# An antibody Fv against a Mortierellaceae WLM domain

## The starting interface

The target was a WLM domain-containing protein from Mortierellaceae, possibly a single domain of a longer chain. All structures and outcomes here were computed rather than measured, with each change judged by how the predicted interface ranked.

Target sequence: MSSTSSSLDLVSNFTCLTSKDNREEAMRLLKKVATMVRPIMKAHNWKVTTLAEFLTPGLLGMNTNRGWKIQLCLRYHNDENRFLPWEDILGTMLHELAHNIRGPHDAVFYKALDDLNDEYDKIVASGYTGEGFDAVGWCTGGDFGDEWD

Starting design: VH: QVQLVQSGAEVKETGESLNISCKVSGNSSTNNDVSWVRQMPGNGLEWMGRIHIDASRTNYRPSFQGHVTISADKSTSTAYLQWRSLKASDTAMYYCARAGIVENPQGSSADTVDIWGQGTMVTVSS VL: EIVMTQSPLTLPVTPGAPASISCRSSQSLQASEYVSILDWYLQKPGQSPQLLIYLASLRLSGVPDRFSGSGSGTDFTLKISRVEAEDVGVYYCMQEIDDIDFGQGTRLEIK

The predicted pose of the binder on its target:
Amino acid sequence: MSSTSSSLDLVSNFTCLTSKDNREEAMRLLKKVATMVRPIMKAHNWKVTTLAEFLTPGLLGMNTNRGWKIQLCLRYHNDENRFLPWEDILGTMLHELAHNIRGPHDAVFYKALDDLNDEYDKIVASGYTGEGFDAVGWCTGGDFGDEWD
Amino acid sequence: QVQLVQSGAEVKETGESLNISCKVSGNSSTNNDVSWVRQMPGNGLEWMGRIHIDASRTNYRPSFQGHVTISADKSTSTAYLQWRSLKASDTAMYYCARAGIVENPQGSSADTVDIWGQGTMVTVSS
Amino acid sequence: EIVMTQSPLTLPVTPGAPASISCRSSQSLQASEYVSILDWYLQKPGQSPQLLIYLASLRLSGVPDRFSGSGSGTDFTLKISRVEAEDVGVYYCMQEIDDIDFGQGTRLEIK
């Protein structure tokens, strides 16, 4: 699969739950998360060794050792064939990235999270879609109109 | 299916170098997050550090940084623990352990340390 | 570095009796309101450690239901409802929120 290292270069490995169905979509979501938060991670000099799917009641995300491993819930606990809304998955990732700044869920943590949410909102408002960094399917070149011939 | 197979027991003298290995065998995995754990005679478990074999990234317990080197060979899925100069206090059992996806009977899944090698006994005499 | 303190360090138990092992951490292990990153391992004599419980309370598939884990924050407990001879060994709690730290171990003995 052709993938630009620059769009995914801040996350070294992606793993999905091999015991669950729809693993291609789970993997796509993890890579989309990495792509969409890349400007934030770059600005903060953050890296993630493993971005992984997990599925555990009462927990949507987990950040181990400031990015050694970030685990994200992608599915409904009580209906594992359904994926969570994109906004929830992305929001969980920003929550876990805030743990790179502050471990306990206190005022310092929530200020950091608010700042990351603001950063993300500005990135999206500027027209960032991640298309230039999405290496699967899009970066392999397309037969888009005469304008690009 | 997945097994961690460690190199054999070692009897060494103070000042000698040593390299012990931990091979991930069976069903080769793309997520090879391998820790080294020391167990001194009659004592508990002590985490030394870890390596993600595929990412070639290491994370040391600060007290072990500079005293051992953790490395890996991607092509053989093997992690290594190395001493440049052994001390008598390095006498211990050394385990490698891999993180992987675990599951309870209800299908709740997470990644944590689950598979351990058989251990490598290192004896250092003066 | 998070200090993990287990009690008791040695636990003699009559066969069939319940056992309870405490683990206390120097820092909160909470990952969410309800979930803590705390695992329990058993090292049987002459063997490598084996996972029993993960995320404080989730029993690994294949582990007998007489084992249960509970607790949150900084205080955790492993319980064995009816101790059997095969349960002999050293029990360790482990945290993985910031590096990895083990408790000093609790040796379970049959009397």

Residues are numbered sequentially along each chain, not by an antibody convention.

The starting design lay across several target strands and their adjoining loops. Heavy-chain D33, R50, H52 and N59 surrounded target W68. The heavy-chain CDR3 reached from the target's L17–K20 loop, past F54–T56, to K69 and Q71. The light-chain CDR1 covered target G58, L59 and M62, while the light-chain CDR3 met T64 and N65. This was the first working design, and each trial was built on and compared with the working design of the moment.

## The M62 strand and the heavy-chain CDR3

Trial 1 made the light-chain change I37Y, at an isoleucine that rested against target M62. The variant ranked far worse, and the prediction could not place it reliably. A tyrosine ring may have been too large for the space beside the methionine.

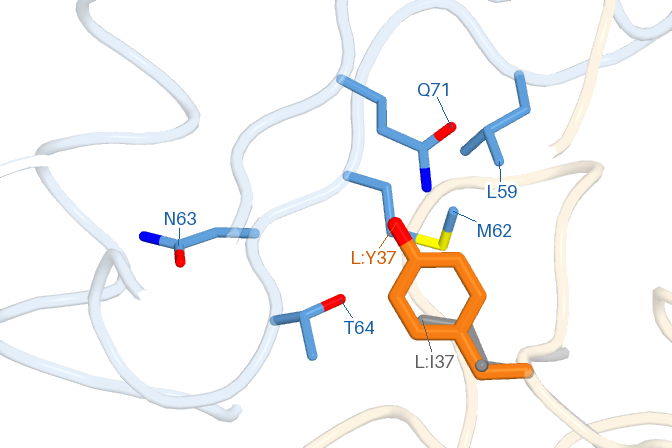
Light-chain I37Y laid onto the earlier pose near target M62, T64 and Q71, with the old side chain gray, the new one orange and target residues blue. The close-ups each come from a single predicted structure, whose polar contacts are dashed; the text goes by what most predictions agree on, which may be fewer bonds.

Trial 2 combined heavy-chain S108D + D111E. The serine had only grazed target L55, T56 and P57, while the aspartate formed a salt bridge with K69 and backbone hydrogen bonds to K69 and Q71. The pair ranked better and became the working design. D108 lay against target P57 and hydrogen-bonded to H77, and E111 kept the salt bridge and the bond to Q71. Elsewhere, light-chain Y34 gained contact with target G58, and heavy-chain E103 lost its salt bridge to target K20. The new reach to H77 may have helped, but neither change was tested alone.

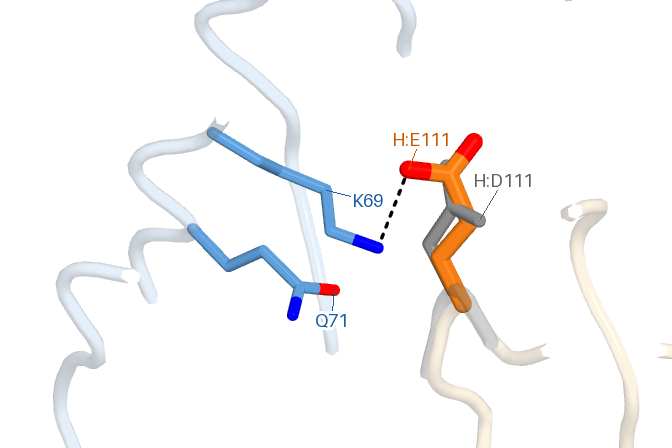
Heavy-chain D111E beside target K69 and Q71.

## W68 and the surface around F54

Trial 3 introduced heavy-chain R50W, where the arginine lay against target W68. It ranked far worse and yielded no dependable pose. Arginine can lay its flat, charged tip against an aromatic ring while its stem bends to fit, which a rigid tryptophan probably could not reproduce here.

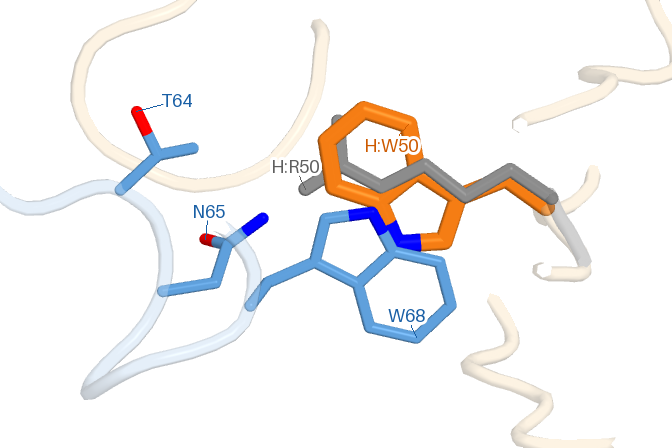
Heavy-chain R50W near target T64, N65 and W68.

In trial 4, heavy-chain A110W replaced an alanine that only brushed target F54, T56 and Q71. This ranked better and was carried forward. The tryptophan settled against target F54, L59, M62 and Q71, although light-chain I37 lost contact with M62. The large ring appeared to cover a mostly hydrophobic patch that alanine had left unfilled.

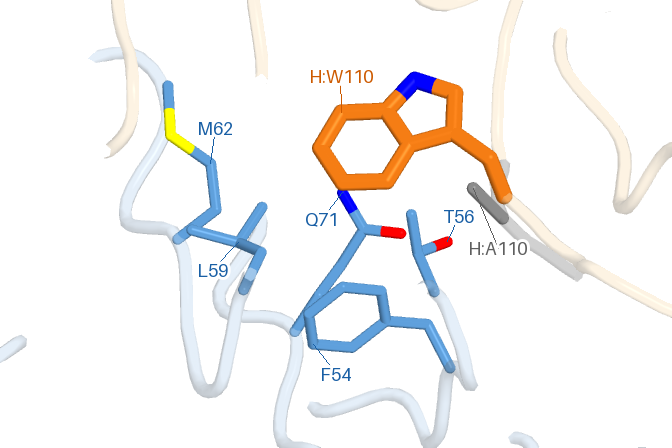
Heavy-chain A110W among target F54, T56, L59, M62 and Q71.

Trial 5 tested heavy-chain D108N + W110A. The aspartate had contacted target P57 and H77, and the tryptophan spanned the F54 patch. The result ranked worse. N108 stayed against P57 without the hydrogen bond to H77, and A110 retained only F54. Given trial 4, removing the tryptophan probably explained at least part of the drop, leaving the asparagine's share unknown.

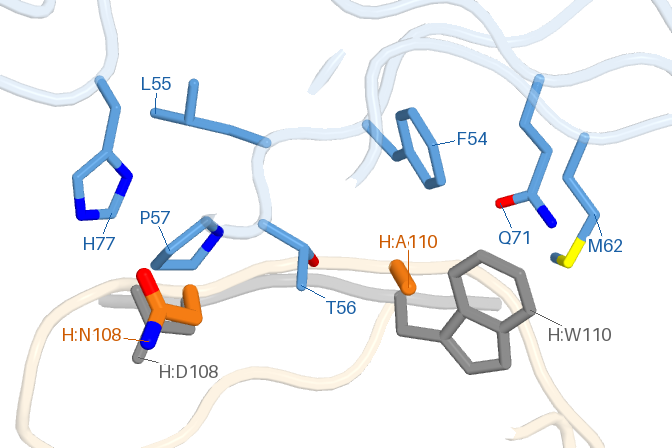
Heavy-chain D108N + W110A near target F54, P57, M62, Q71 and H77.

## The L55–L59 loop and the rim of W68

Trial 6 made light-chain S32L, at a serine hydrogen-bonded to the backbone of target G58. A worse ranking followed. The leucine contacted target H95 instead, and neighboring light-chain A31 lost its contact with target L59. Exposed backbone offers polar partners that leucine cannot use, and the new contact apparently did not compensate.

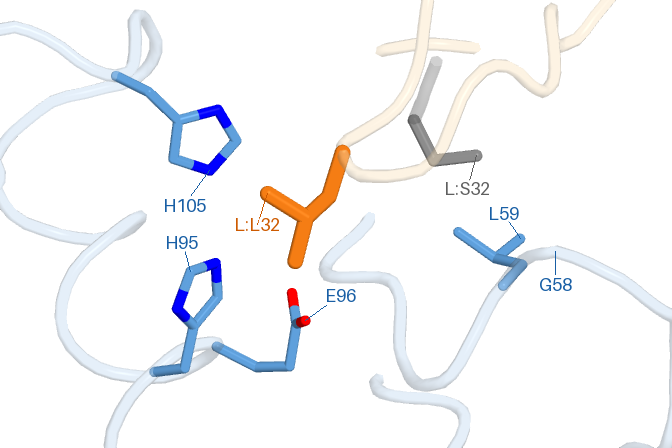
Light-chain S32L near target G58, L59 and H95.

Trial 7 turned to heavy-chain D33L. The aspartate both touched target W68 and hydrogen-bonded to it. With leucine, the design ranked far worse. Contact with the ring remained, but the hydrogen bond disappeared, as did the contact between heavy-chain H52 and W68. Tryptophan is largely hydrophobic, yet its ring NH is a donor, and giving it an acceptor seemed to matter here.

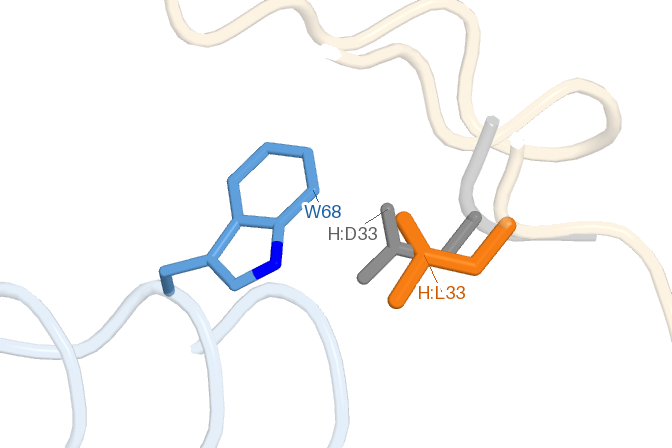
Heavy-chain D33L beside target W68.

Trial 8 paired heavy-chain R50Y + S109R. R50 flanked target W68, while S109 touched target L17 and made hydrogen bonds with the L55 backbone and T56. The combination ranked far worse, with no trustworthy pose to inspect. Another aromatic at position 50 echoed trial 3, but a long arginine in the serine's place could also have been responsible.

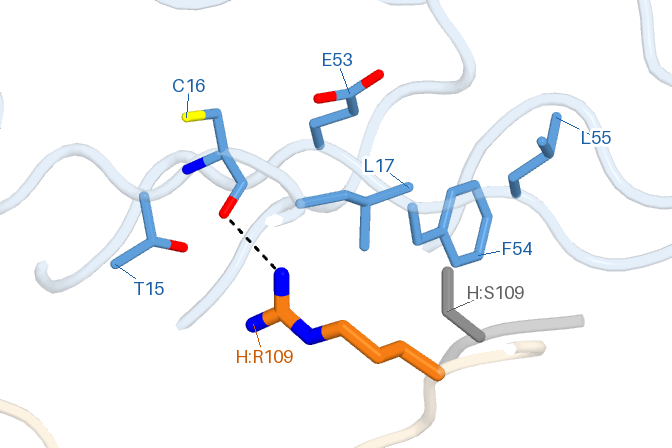
Heavy-chain S109R near target L17, F54 and L55.

In trial 9, light-chain V35G removed a side chain that sat against target G58 and L59. The ranking stayed about the same, and valine was kept. Glycine scarcely reached G58, while light-chain I37 regained target M62 and the light-chain CDR3 added backbone hydrogen bonds to target N65. Either the valine contributed little or these shifts offset its loss.

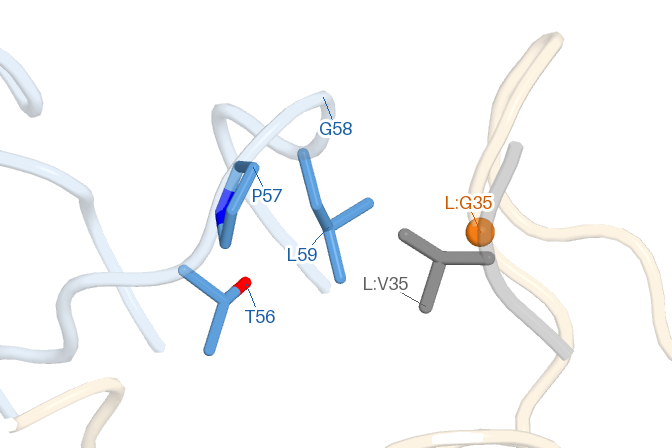
Light-chain V35G beside target G58 and L59.

## The L17–K20 loop

Trial 10 made heavy-chain I101E, where the isoleucine had contacted only target L17. The variant ranked better and became the working design. Glutamate kept that contact, added T18, and hydrogen-bonded to both the backbone and side chains of target T18 and S19. Its carbon stem could apparently stand in for isoleucine while its carboxylate engaged the loop's amides and hydroxyls.

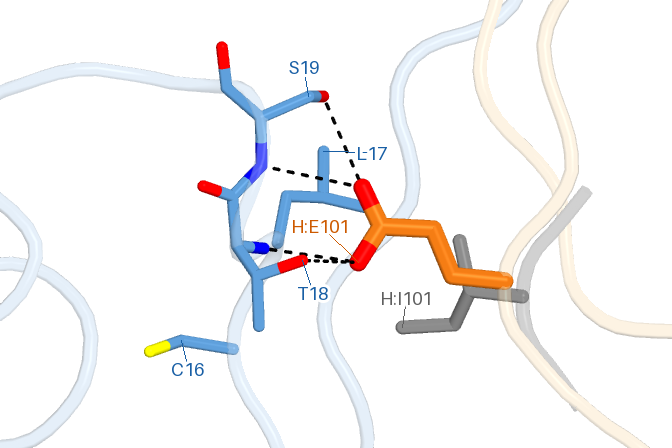
Heavy-chain I101E against target L17, T18 and S19.

Trial 11 joined heavy-chain S109R + light-chain S32G. The first serine touched target L17 and bonded with L55 and T56, and the second bonded to the G58 backbone. Together the changes ranked far worse. R109 gained a hydrogen bond to target S19 but lost L17 and L55 and came close to the like charge of K20. Heavy-chain E101 lost its backbone partners on that loop, and light-chain G32 only skimmed target L59. Repulsion and disruption of the loop contacts were plausible causes, although the glycine may have contributed too.

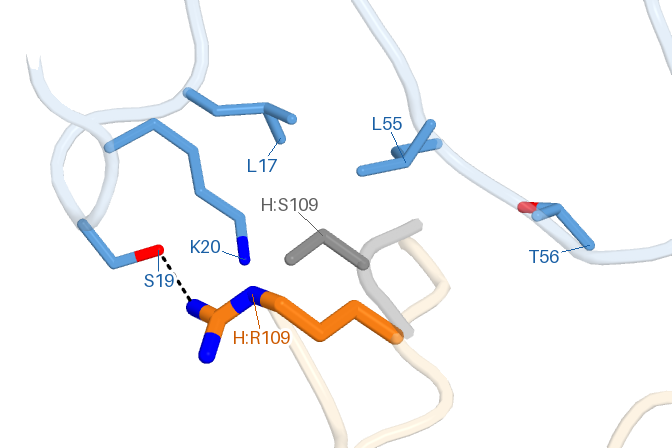
Heavy-chain S109R among target L17, S19, K20, L55 and T56.

Trial 12 tested heavy-chain E103L, at a glutamate hydrogen-bonded to target S19. It ranked about level and was not adopted. Leucine simply rested against S19, suggesting that this hydrogen bond mattered little, perhaps because E101 also engaged that serine.

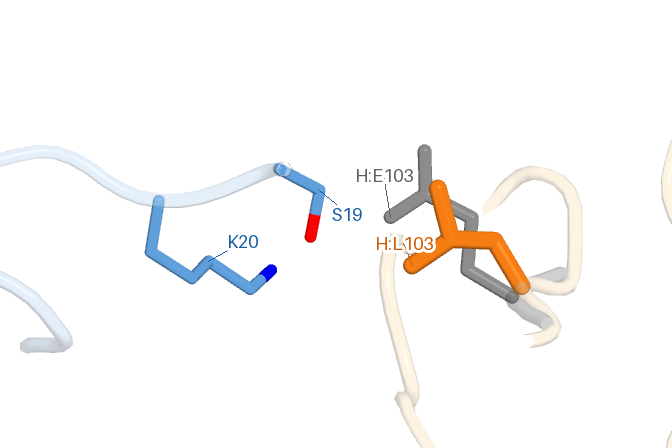
Heavy-chain E103L near target S19 and K20.

## S12, N65 and the surrounding loops

In trial 13, heavy-chain A55D replaced an alanine in marginal contact with target S12, N13 and T49. The ranking hardly moved, so alanine stayed. Aspartate touched and hydrogen-bonded to S12, while heavy-chain H52 lost its bond to target T50. One polar contact may simply have been traded for another.

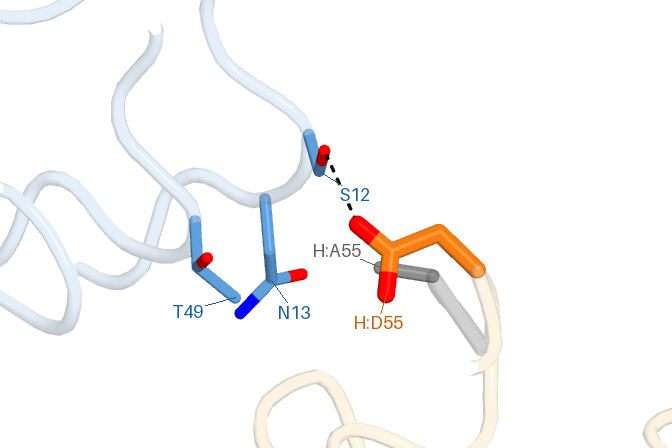
Heavy-chain A55D near target S12, N13 and T49.

Trial 14 combined heavy-chain D33L + light-chain I97D. D33 was hydrogen-bonded to target W68, and I97 lightly touched target M62 through N65. This variant ranked far worse. L33 again lacked the bond to W68, D97 made only faint contact with T64 and N65, and light-chain D98 and D99 lost hydrogen bonds to N65. Because D33L alone had caused a large drop in trial 7, it could account for this one, leaving the effect of I97D unresolved.

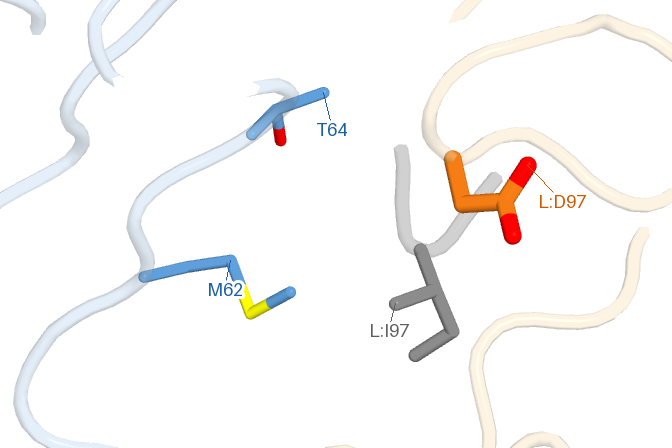
Light-chain I97D near target M62 and T64.

Trial 15 made heavy-chain E101L, at the glutamate bonded to target T18 and S19. Leucine ranked worse. Like the original isoleucine, it contacted only target L17. With both hydrophobic residues ranking below glutamate, the polar bonds to the loop were the likely advantage.

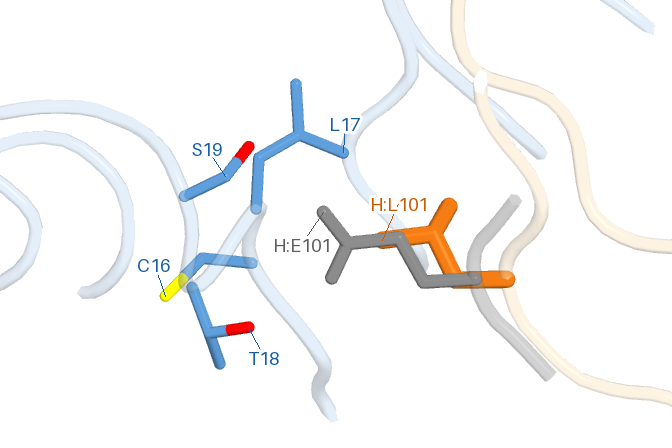
Heavy-chain E101L beside target L17, T18 and S19.

Trial 16 tried light-chain I97F, again at the isoleucine skirting target M62 through N65. The ranking was essentially unchanged, and the working design stood. Phenylalanine lay against M62, while the bonds to target N65 were reshuffled, with heavy-chain R50 replacing heavy-chain N59 as a partner and light-chain D98 letting go. The ring seemed to fit without offering a net gain.

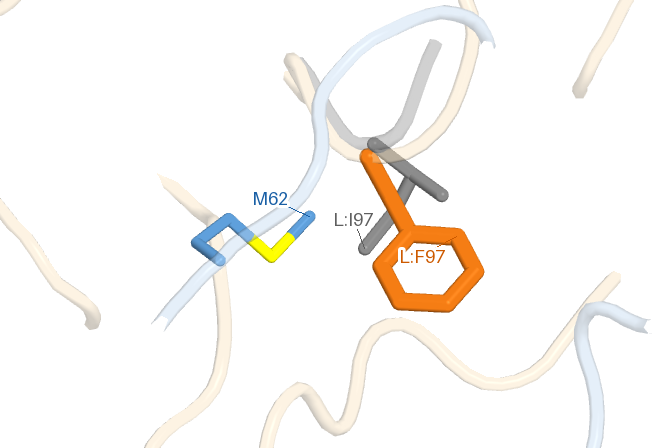
Light-chain I97F beside target M62.

## The assembled design

The best design came from trial 10 and ranked far better than the start, with a confidently predicted interface. It carried heavy-chain I101E + S108D + A110W + D111E, all in CDR3.

Final design: VH: QVQLVQSGAEVKETGESLNISCKVSGNSSTNNDVSWVRQMPGNGLEWMGRIHIDASRTNYRPSFQGHVTISADKSTSTAYLQWRSLKASDTAMYYCARAGEVENPQGDSWETVDIWGQGTMVTVSS VL: EIVMTQSPLTLPVTPGAPASISCRSSQSLQASEYVSILDWYLQKPGQSPQLLIYLASLRLSGVPDRFSGSGSGTDFTLKISRVEAEDVGVYYCMQEIDDIDFGQGTRLEIK

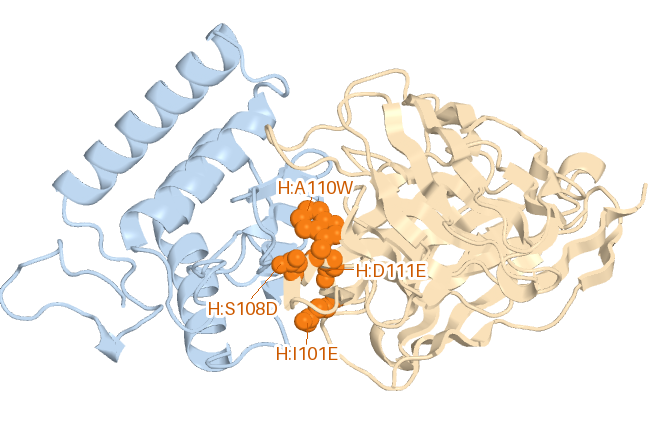
The final complex, with the target pale blue, the binder pale orange and side chains that differ from the start shown as orange spheres.

## What this target wants from a binder

The predictions favored a large aromatic at heavy-chain 110, covering target F54, L59, M62 and Q71, and glutamate at heavy-chain 101, bonding to target T18 and S19. Around target W68, they favored keeping heavy-chain D33 as a hydrogen-bond partner and heavy-chain R50 alongside the ring. Acidic residues at heavy-chain 108 and 111, facing target H77 and K69, were favored as a pair. On the light chain, serine at 32 suited the target's G58 backbone, and isoleucine at 37 suited the space beside M62.

The predictions disfavored leucine at heavy-chain 33 or 101 and at light-chain 32, where it displaced hydrogen bonds, as well as tyrosine at light-chain 37 and tryptophan at heavy-chain 50. Tyrosine at heavy-chain 50 and arginine at heavy-chain 109 also looked risky, though both were tested only in combinations. Heavy-chain 55 and 103 and light-chain 35 and 97 each tolerated a substitution without gain, so an extra contact did not by itself make a better-ranked design.